Designing a minibinder against Eutreptiella gymnastica profilin

How does a small helical protein hold on to a surface where oily side chains sit right beside charged ones? The site we are looking at, on profilin from Eutreptiella gymnastica, mixes phenylalanines and an isoleucine with lysines. A binder has to cover the nonpolar groups while leaving the charges with water or a suitable partner.

Here is the target: MSWQDYVDTNLVGSGHCHYAAIIGVDGGGVWAKSEGWAIEADCPAIVEAMTKSPDDLFAAGLKLGTKKFFTIQAENNSFYGKCGTDGLAMACSKQAIVIGYHGEGPTGPNCKIVVEQIRDYLLGVGY

And here is our starting binder, 71 residues long: GPSGLTLEEIEAIAQRVIERVSESEAIVEGLSDLLEEVREHDPNDPEVRDLYERLQNLREEYEREIAARNQ

Co-folded model of the target and the binder:
Amino acid sequence: MSWQDYVDTNLVGSGHCHYAAIIGVDGGGVWAKSEGWAIEADCPAIVEAMTKSPDDLFAAGLKLGTKKFFTIQAENNSFYGKCGTDGLAMACSKQAIVIGYHGEGPTGPNCKIVVEQIRDYLLGVGY
Amino acid sequence: GPSGLTLEEIEAIAQRVIERVSESEAIVEGLSDLLEEVREHDPNDPEVRDLYERLQNLREEYEREIAARNQ
Repeated sequence: MSWQDYVDTNLVGSGHCHYAAIIGVDGGGVWAKSEGWAIEADCPAIVEAMTKSPDDLFAAGLKLGTKKFFTIQAENNSFYGKCGTDGLAMACSKQAIVIGYHGEGPTGPNCKIVVEQIRDYLLGVGY
Repeated sequence: GPSGLTLEEIEAIAQRVIERVSESEAIVEGLSDLLEEVREHDPNDPEVRDLYERLQNLREEYEREIAARNQ
């Protein structure tokens, strides 16, 4: 199963993420992402927040461009935050950050669950 | 339009900010962002007004702390 298959099938295909990505913790290189999701400029900030400065992320949230995602829940190297009706879930494995984004419709708990499931699977196979 | 955050979520975030963020400037920024979220709620609701006043008072306390430190 390719990295793109995890994004397209397991994350977006779950029906709980409108967009998804998997990026590397070393430098924020994109391993796979949803077509048309312009996340590349945000990847360095995501890596910094999840791996180097998590206390501020877990307390208050994360700014990505002009949007602030307020932390709703953060534990176990995972984050879920809200910006208006949108939600952002991120979960860090050994080598990767699994990212799911939902707009209006899907609920945050389901988006967070599938992101964490993929992160846990990657940990179990050594990523 | 209405905020994506409930009053309970705003209050929980505020509590985490003042408990876990060490820099007063970052606390002020976090409280300012939350005050903007409160403004998306109904200003005629007494619970909304109460939360707004409490967060504004907290932010002012940290702003005074910053000003005192910079003297």

Nothing here is measured in a laboratory: the structures are computed, and so is every outcome.

The target presents Phe58 and Ala59 on a helix, Lys68, Phe70, Thr71, Ile72 and Lys82 on strands, and Gly84 and Thr85 on a loop. The binder meets them with its opening loop and first two helices. Its Leu5, Ile13, Leu34 and Glu37 gather around target Phe70, while its Glu9 and Asp33 form salt bridges with target Lys82 and Lys68, respectively. We compare each variant with the working design, meaning the best one so far.

1. We begin with Arg16Leu, in the binder's first helix, and predicted binding is improved. The arginine lay against target Thr71 and hydrogen-bonded to the backbone of Phe58, Ala59 and Thr71. Leucine instead packs against Phe58 and Ile72, and the pose shifts. Binder Ile13 reaches target Ile72 and binder Val21 reaches Phe58 and Ala59, while Gly4 loses its hydrogen bond to target Lys82 and Glu9 leaves Ile72. Covering nonpolar surface seems to be worth more here than the hydrogen bonds given up. This becomes the working design.

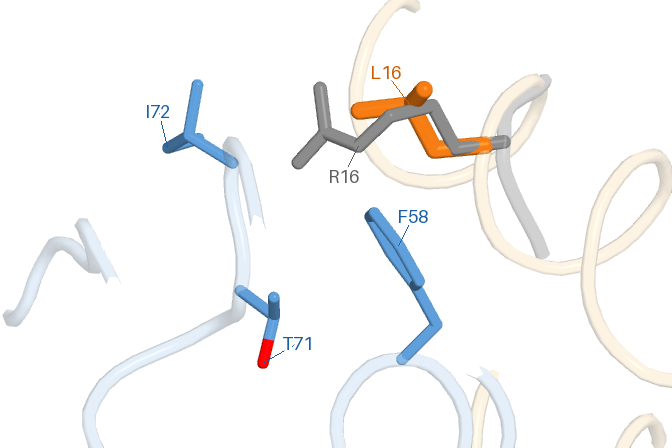
Arg16Leu near target Phe58, Thr71 and Ile72, with the old binder laid onto the new pose, the old side chain gray, the new one orange and target residues blue. Only one of the repeated predictions is pictured each time, with dashes for its possible hydrogen bonds; the text goes by what most predictions agree on, which may be fewer bonds.

2. With Glu8Ala, predicted affinity stays about the same. Neither side chain makes lasting contact with the target from this spot on the first helix, so there is probably little to gain or lose. We keep Glu8.

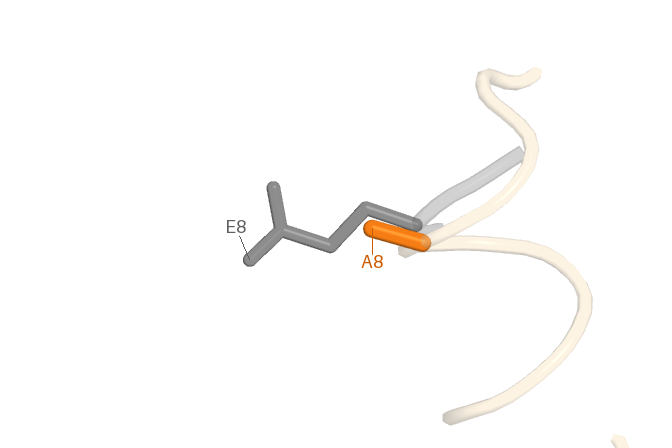
Glu8Ala, with no target residue close enough to be drawn.

3. Gly30Met, in the second helix, ranks lower. Glycine only grazed target Ala59, whereas methionine reaches Ala59, Ala60, Lys68 and Phe70. But binder Leu16 loses touch with target Ile72, so the added bulk may disturb packing elsewhere. Touching more of the target does not guarantee a better design, and Gly30 stays.

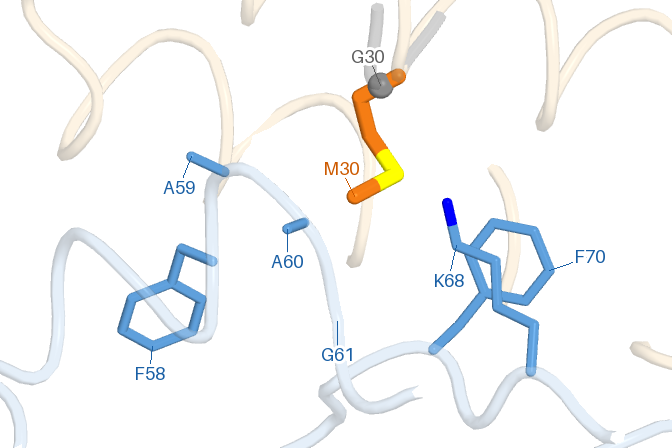
Gly30Met among target Phe58, Ala59, Ala60, Lys68 and Phe70.

4. Next comes Gly4Lys, in the opening loop, and predicted affinity rises. Like glycine, lysine hardly reaches target Gly84 and Thr85. The new contacts belong to its neighbour, binder Ser3, which now hydrogen-bonds to Thr85, including its backbone. Replacing a flexible glycine may help the loop settle. We carry Lys4 forward.

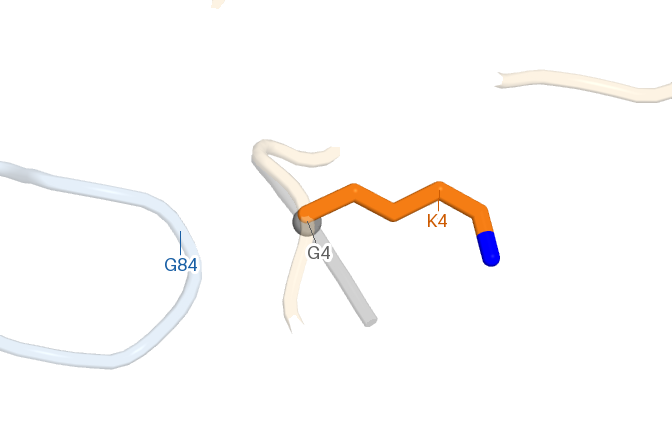
Gly4Lys beside target Gly84.

5. Arg20Phe, in the first helix, is expected to be a much weaker binder. Arginine packed against target Phe58, and another aromatic ring might seem a natural partner, yet the variant has no reliably predicted pose. Perhaps this spot needs a flexible chain with a water-friendly tip. Arg20 remains.

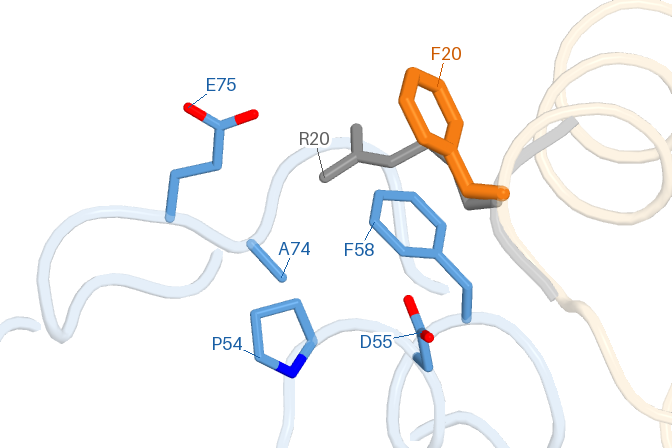
Arg20Phe laid onto the earlier design's pose, near target Pro54, Asp55 and Phe58.

6. Ser24Pro and Leu34Val arrive together in the second helix, and the variant ranks higher. Position 24 stays clear of the target, and valine at 34 rests on target Phe70 as leucine did. Binder Ser3 loses its hydrogen bond to the backbone of target Thr85. These contacts do not explain the gain. Proline may steady the start of the helix, or valine may fit more neatly, but we cannot separate the effects. Both join the working design.

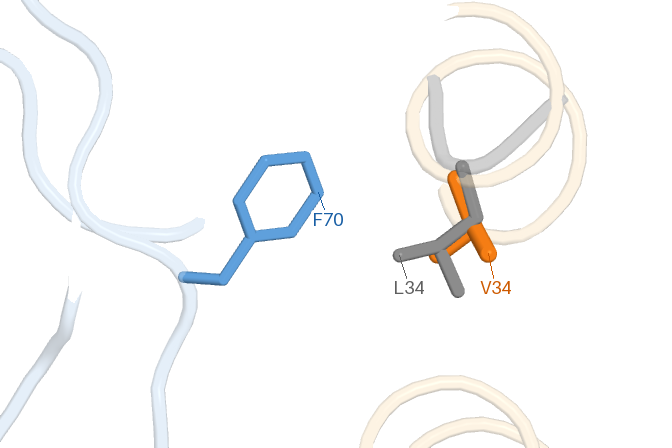
Leu34Val next to target Phe70.

7. With Glu37Leu, also in the second helix, predicted binding is sharply reduced. Leucine still touches target Phe70, as glutamate did, but binder Leu5 and Val34 come off that ring, and Asp33 no longer packs against target Lys68. Glutamate apparently suits the surrounding arrangement in a way that leucine does not. We keep it.

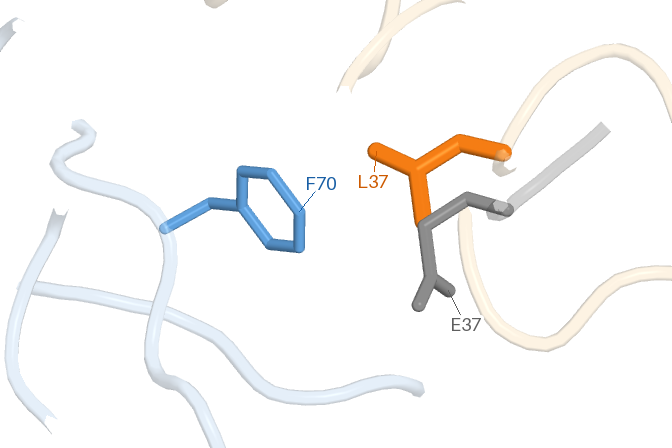
Glu37Leu next to target Phe70.

8. Glu37Asp also ranks far lower. Where glutamate lay against target Phe70, aspartate offers the same charge on a chain one carbon shorter, and the model cannot place the binder with confidence. Charge alone is evidently insufficient, and reach probably matters. Glu37 stays.

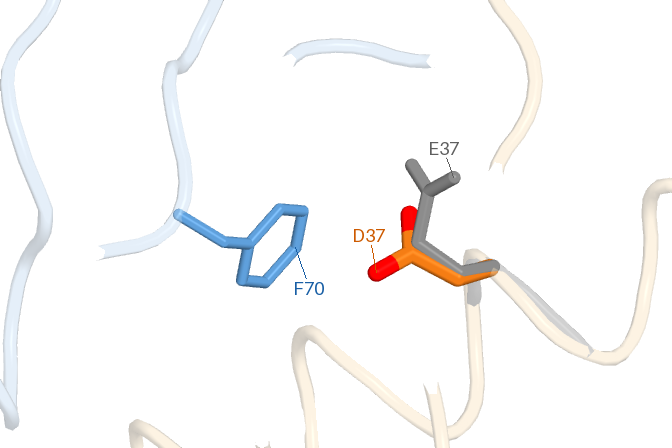
Glu37Asp laid onto the earlier design's pose, beside target Phe70.

9. Now take Leu16Ile with Glu37Arg: predicted affinity falls steeply. Leu16 covered target Phe58 and Ile72, and Glu37 touched Phe70, but the variant has no dependable pose. One substitution moves a branch closer to the backbone and the other reverses a charge. The earlier results at 37 make arginine a suspect, though isoleucine is not tested alone. Neither is kept.

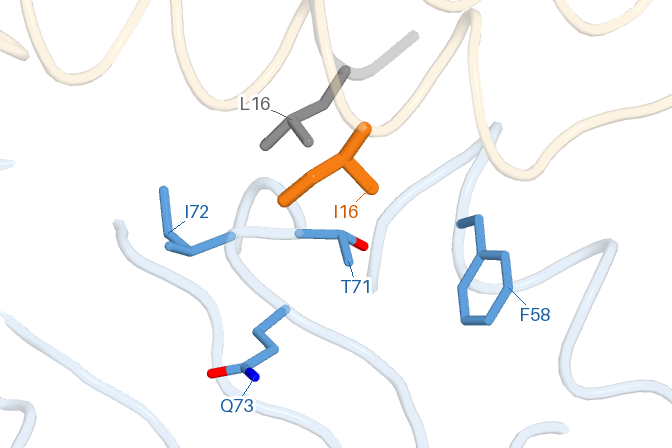
Leu16Ile near target Phe58, Thr71, Ile72 and Gln73.

10. Back in the opening loop, Leu5Tyr is expected to be a weaker binder. Leucine packed against target Phe70, Lys82 and Gly84. Tyrosine touches Phe70, Cys83 and Gly84 and hydrogen-bonds to the backbone of Lys82 and Gly84, while binder Lys4 also meets Gly84. However, binder Glu9 loses its salt bridge to Lys82, Asp33 its packing on Lys68, and Val34 its contact with Phe70. The larger ring seems to fit at its neighbours' expense, and we retain Leu5.

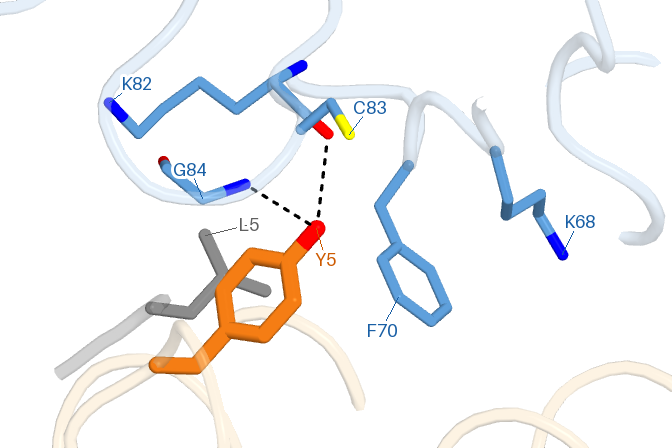
Leu5Tyr among target Lys68, Phe70, Lys82, Cys83 and Gly84.

11. Asp33Leu, in the second helix, leaves predicted binding essentially unchanged. Aspartate touched target Phe70 and formed a salt bridge with Lys68. Leucine packs against Ala60 and Phe70, and binder Glu36 takes over the bridge to Lys68, which may be why the exchange comes out even. The working design keeps Asp33.

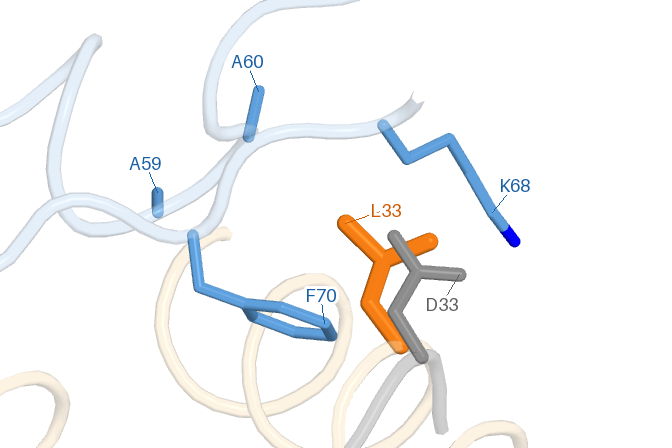
Asp33Leu near target Ala59, Ala60, Lys68 and Phe70.

12. Ser3Asp ranks about level with the working design. Serine rested against target Thr85, whereas aspartate sits close to the like charge of target Glu104. Any repulsion appears mild, perhaps because a residue so near the end of the chain can move. Ser3 stays.

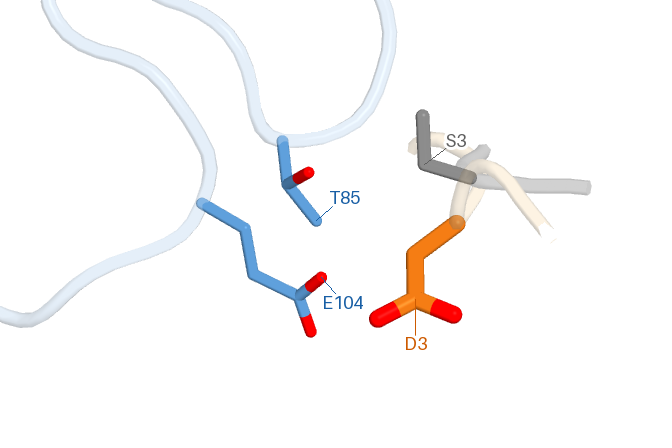
Ser3Asp near target Thr85 and Glu104.

13. For Glu9Leu, in the first helix, predicted affinity drops a long way. Leucine packs against target Ile72 and Lys82, but it cannot replace glutamate's salt bridge to that lysine. The likely cost is a positive charge left without its partner beside an oily group. We hold on to Glu9.

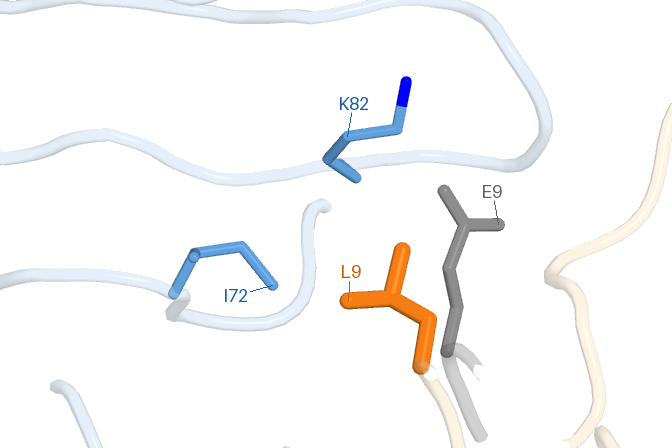
Glu9Leu beside target Ile72 and Lys82.

14. Glu37Met is expected to bind far more weakly. Methionine is long and flexible enough that it might mimic glutamate's contact with target Phe70, yet no convincing pose emerges. Taken with leucine and aspartate, this suggests that the position needs both length and a carboxylate, although the contacts show no charged partner for it. Glu37 remains.

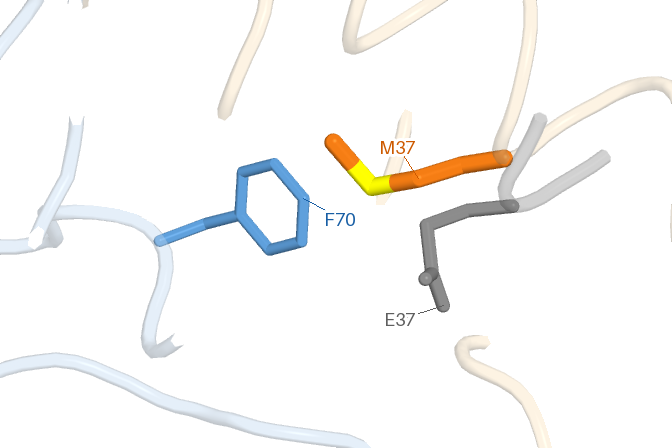
Glu37Met next to target Phe70.

15. Lys4Gly restores the starting residue, and predicted binding is reduced. Both residues merely brush target Gly84 and Thr85, so the contacts offer no explanation. The result does agree with the earlier substitution here and with the idea that glycine leaves the loop too loose. We keep Lys4.

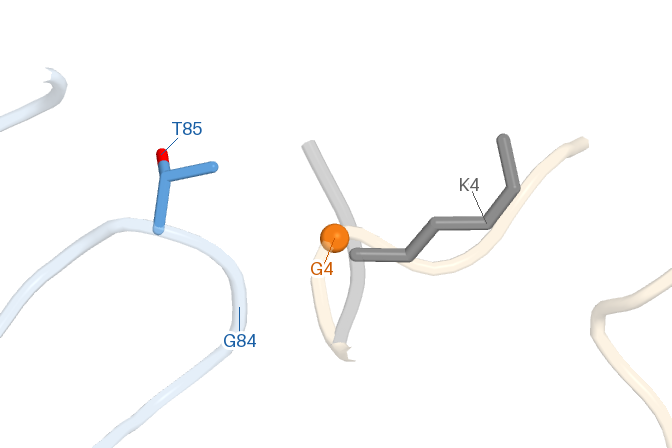
Lys4Gly near target Gly84 and Thr85.

16. The pair Leu5Met and Ile13Gln ranks much lower. Leu5 lay against target Phe70, Lys82 and Gly84, and Ile13 against Phe70 and Ile72; with both replaced, the pose becomes uncertain. A polar amide would plausibly sit poorly on that nonpolar patch, but methionine may share the responsibility. Neither is carried forward.

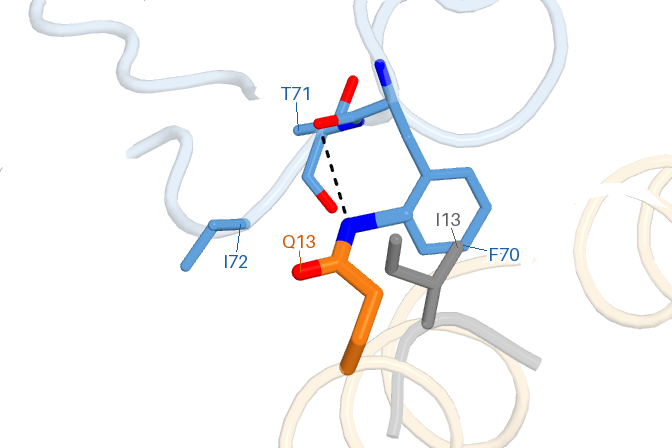
Ile13Gln near target Phe70, Thr71 and Ile72.

17. With Leu5Ser, predicted affinity falls heavily. Leucine's contacts with target Phe70, Lys82 and Gly84 disappear, and the small, polar serine makes no stable ones of its own. Alongside tyrosine, this points to a space suited to a medium-sized nonpolar side chain. Leu5 stays.

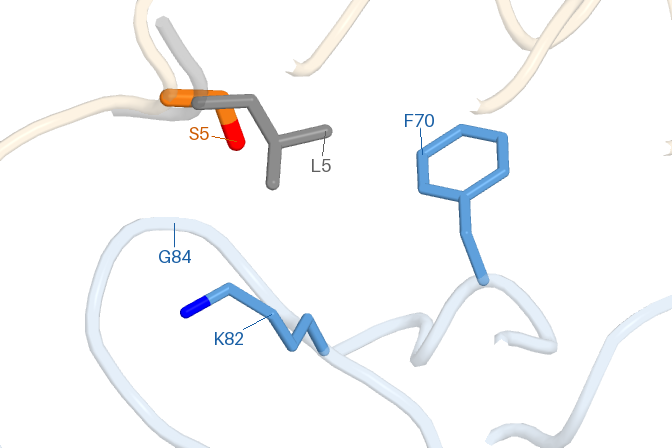
Leu5Ser near target Phe70, Lys82 and Gly84.

18. Ala26Val, in the second helix, is predicted to be a weaker binder. Valine, like alanine, only skims target Ala59. Elsewhere, binder Glu9 gains packing against target Lys82, while Leu5 loses it and Asp33 stops packing against target Lys68. Valine is bulkier and less comfortable in a helix, so it may nudge the binder out of position. We keep Ala26.

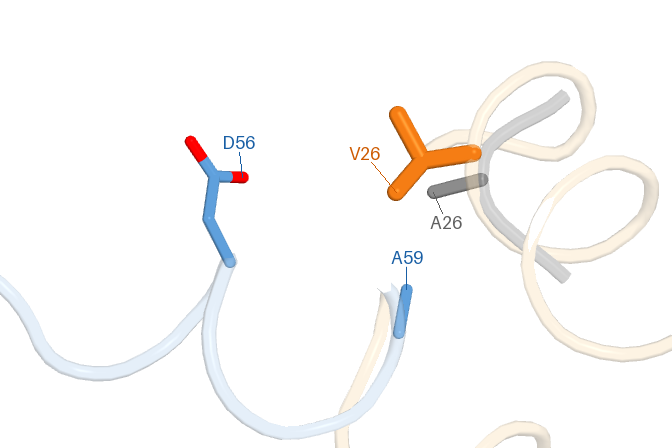
Ala26Val near target Asp56 and Ala59.

The best design overall is therefore variant 6, which carries Arg16Leu, Gly4Lys, Ser24Pro and Leu34Val. It ranks far above the starting binder, and its interface is predicted with confidence.

Its sequence is: GPSKLTLEEIEAIAQLVIERVSEPEAIVEGLSDVLEEVREHDPNDPEVRDLYERLQNLREEYEREIAARNQ

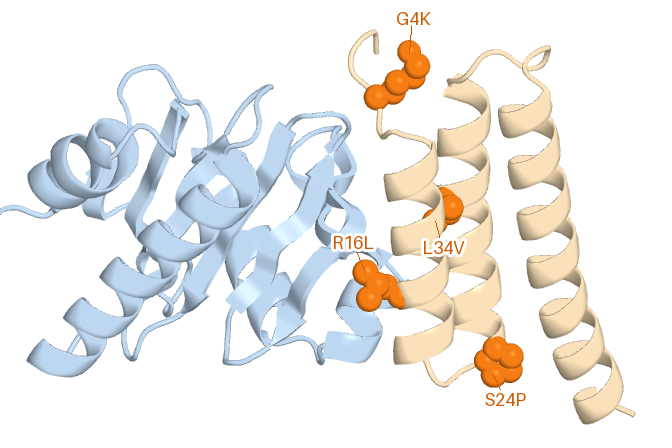
The whole final complex, with the target pale blue, the binder pale orange and side chains that differ from the start as orange spheres.

So what does this target want? The predictions favor aliphatic side chains over its Phe58, Phe70 and Ile72, supplied here by binder Leu5, Ile13, Leu16, Val21 and Val34. The direct evidence is clearest for leucine at 5 and 16. Around that patch, they favor binder Glu9 paired with target Lys82, Arg20 against target Phe58, and specifically glutamate at 37 against target Phe70. Lysine is preferred to glycine at binder position 4, and Pro24 is supported only in combination with Val34.

There is some freedom at binder positions 3 and 8, and at 33, where Glu36 can step in to pair with target Lys68. The predictions argue against added bulk at binder positions 26 and 30, an aromatic ring at 5 or 20, and a small polar residue at 5. Above all, avoid assuming that any charged residue beside the nonpolar patch should become oily: in these models that helps at 16, but costs a great deal at 9, 20 and 37.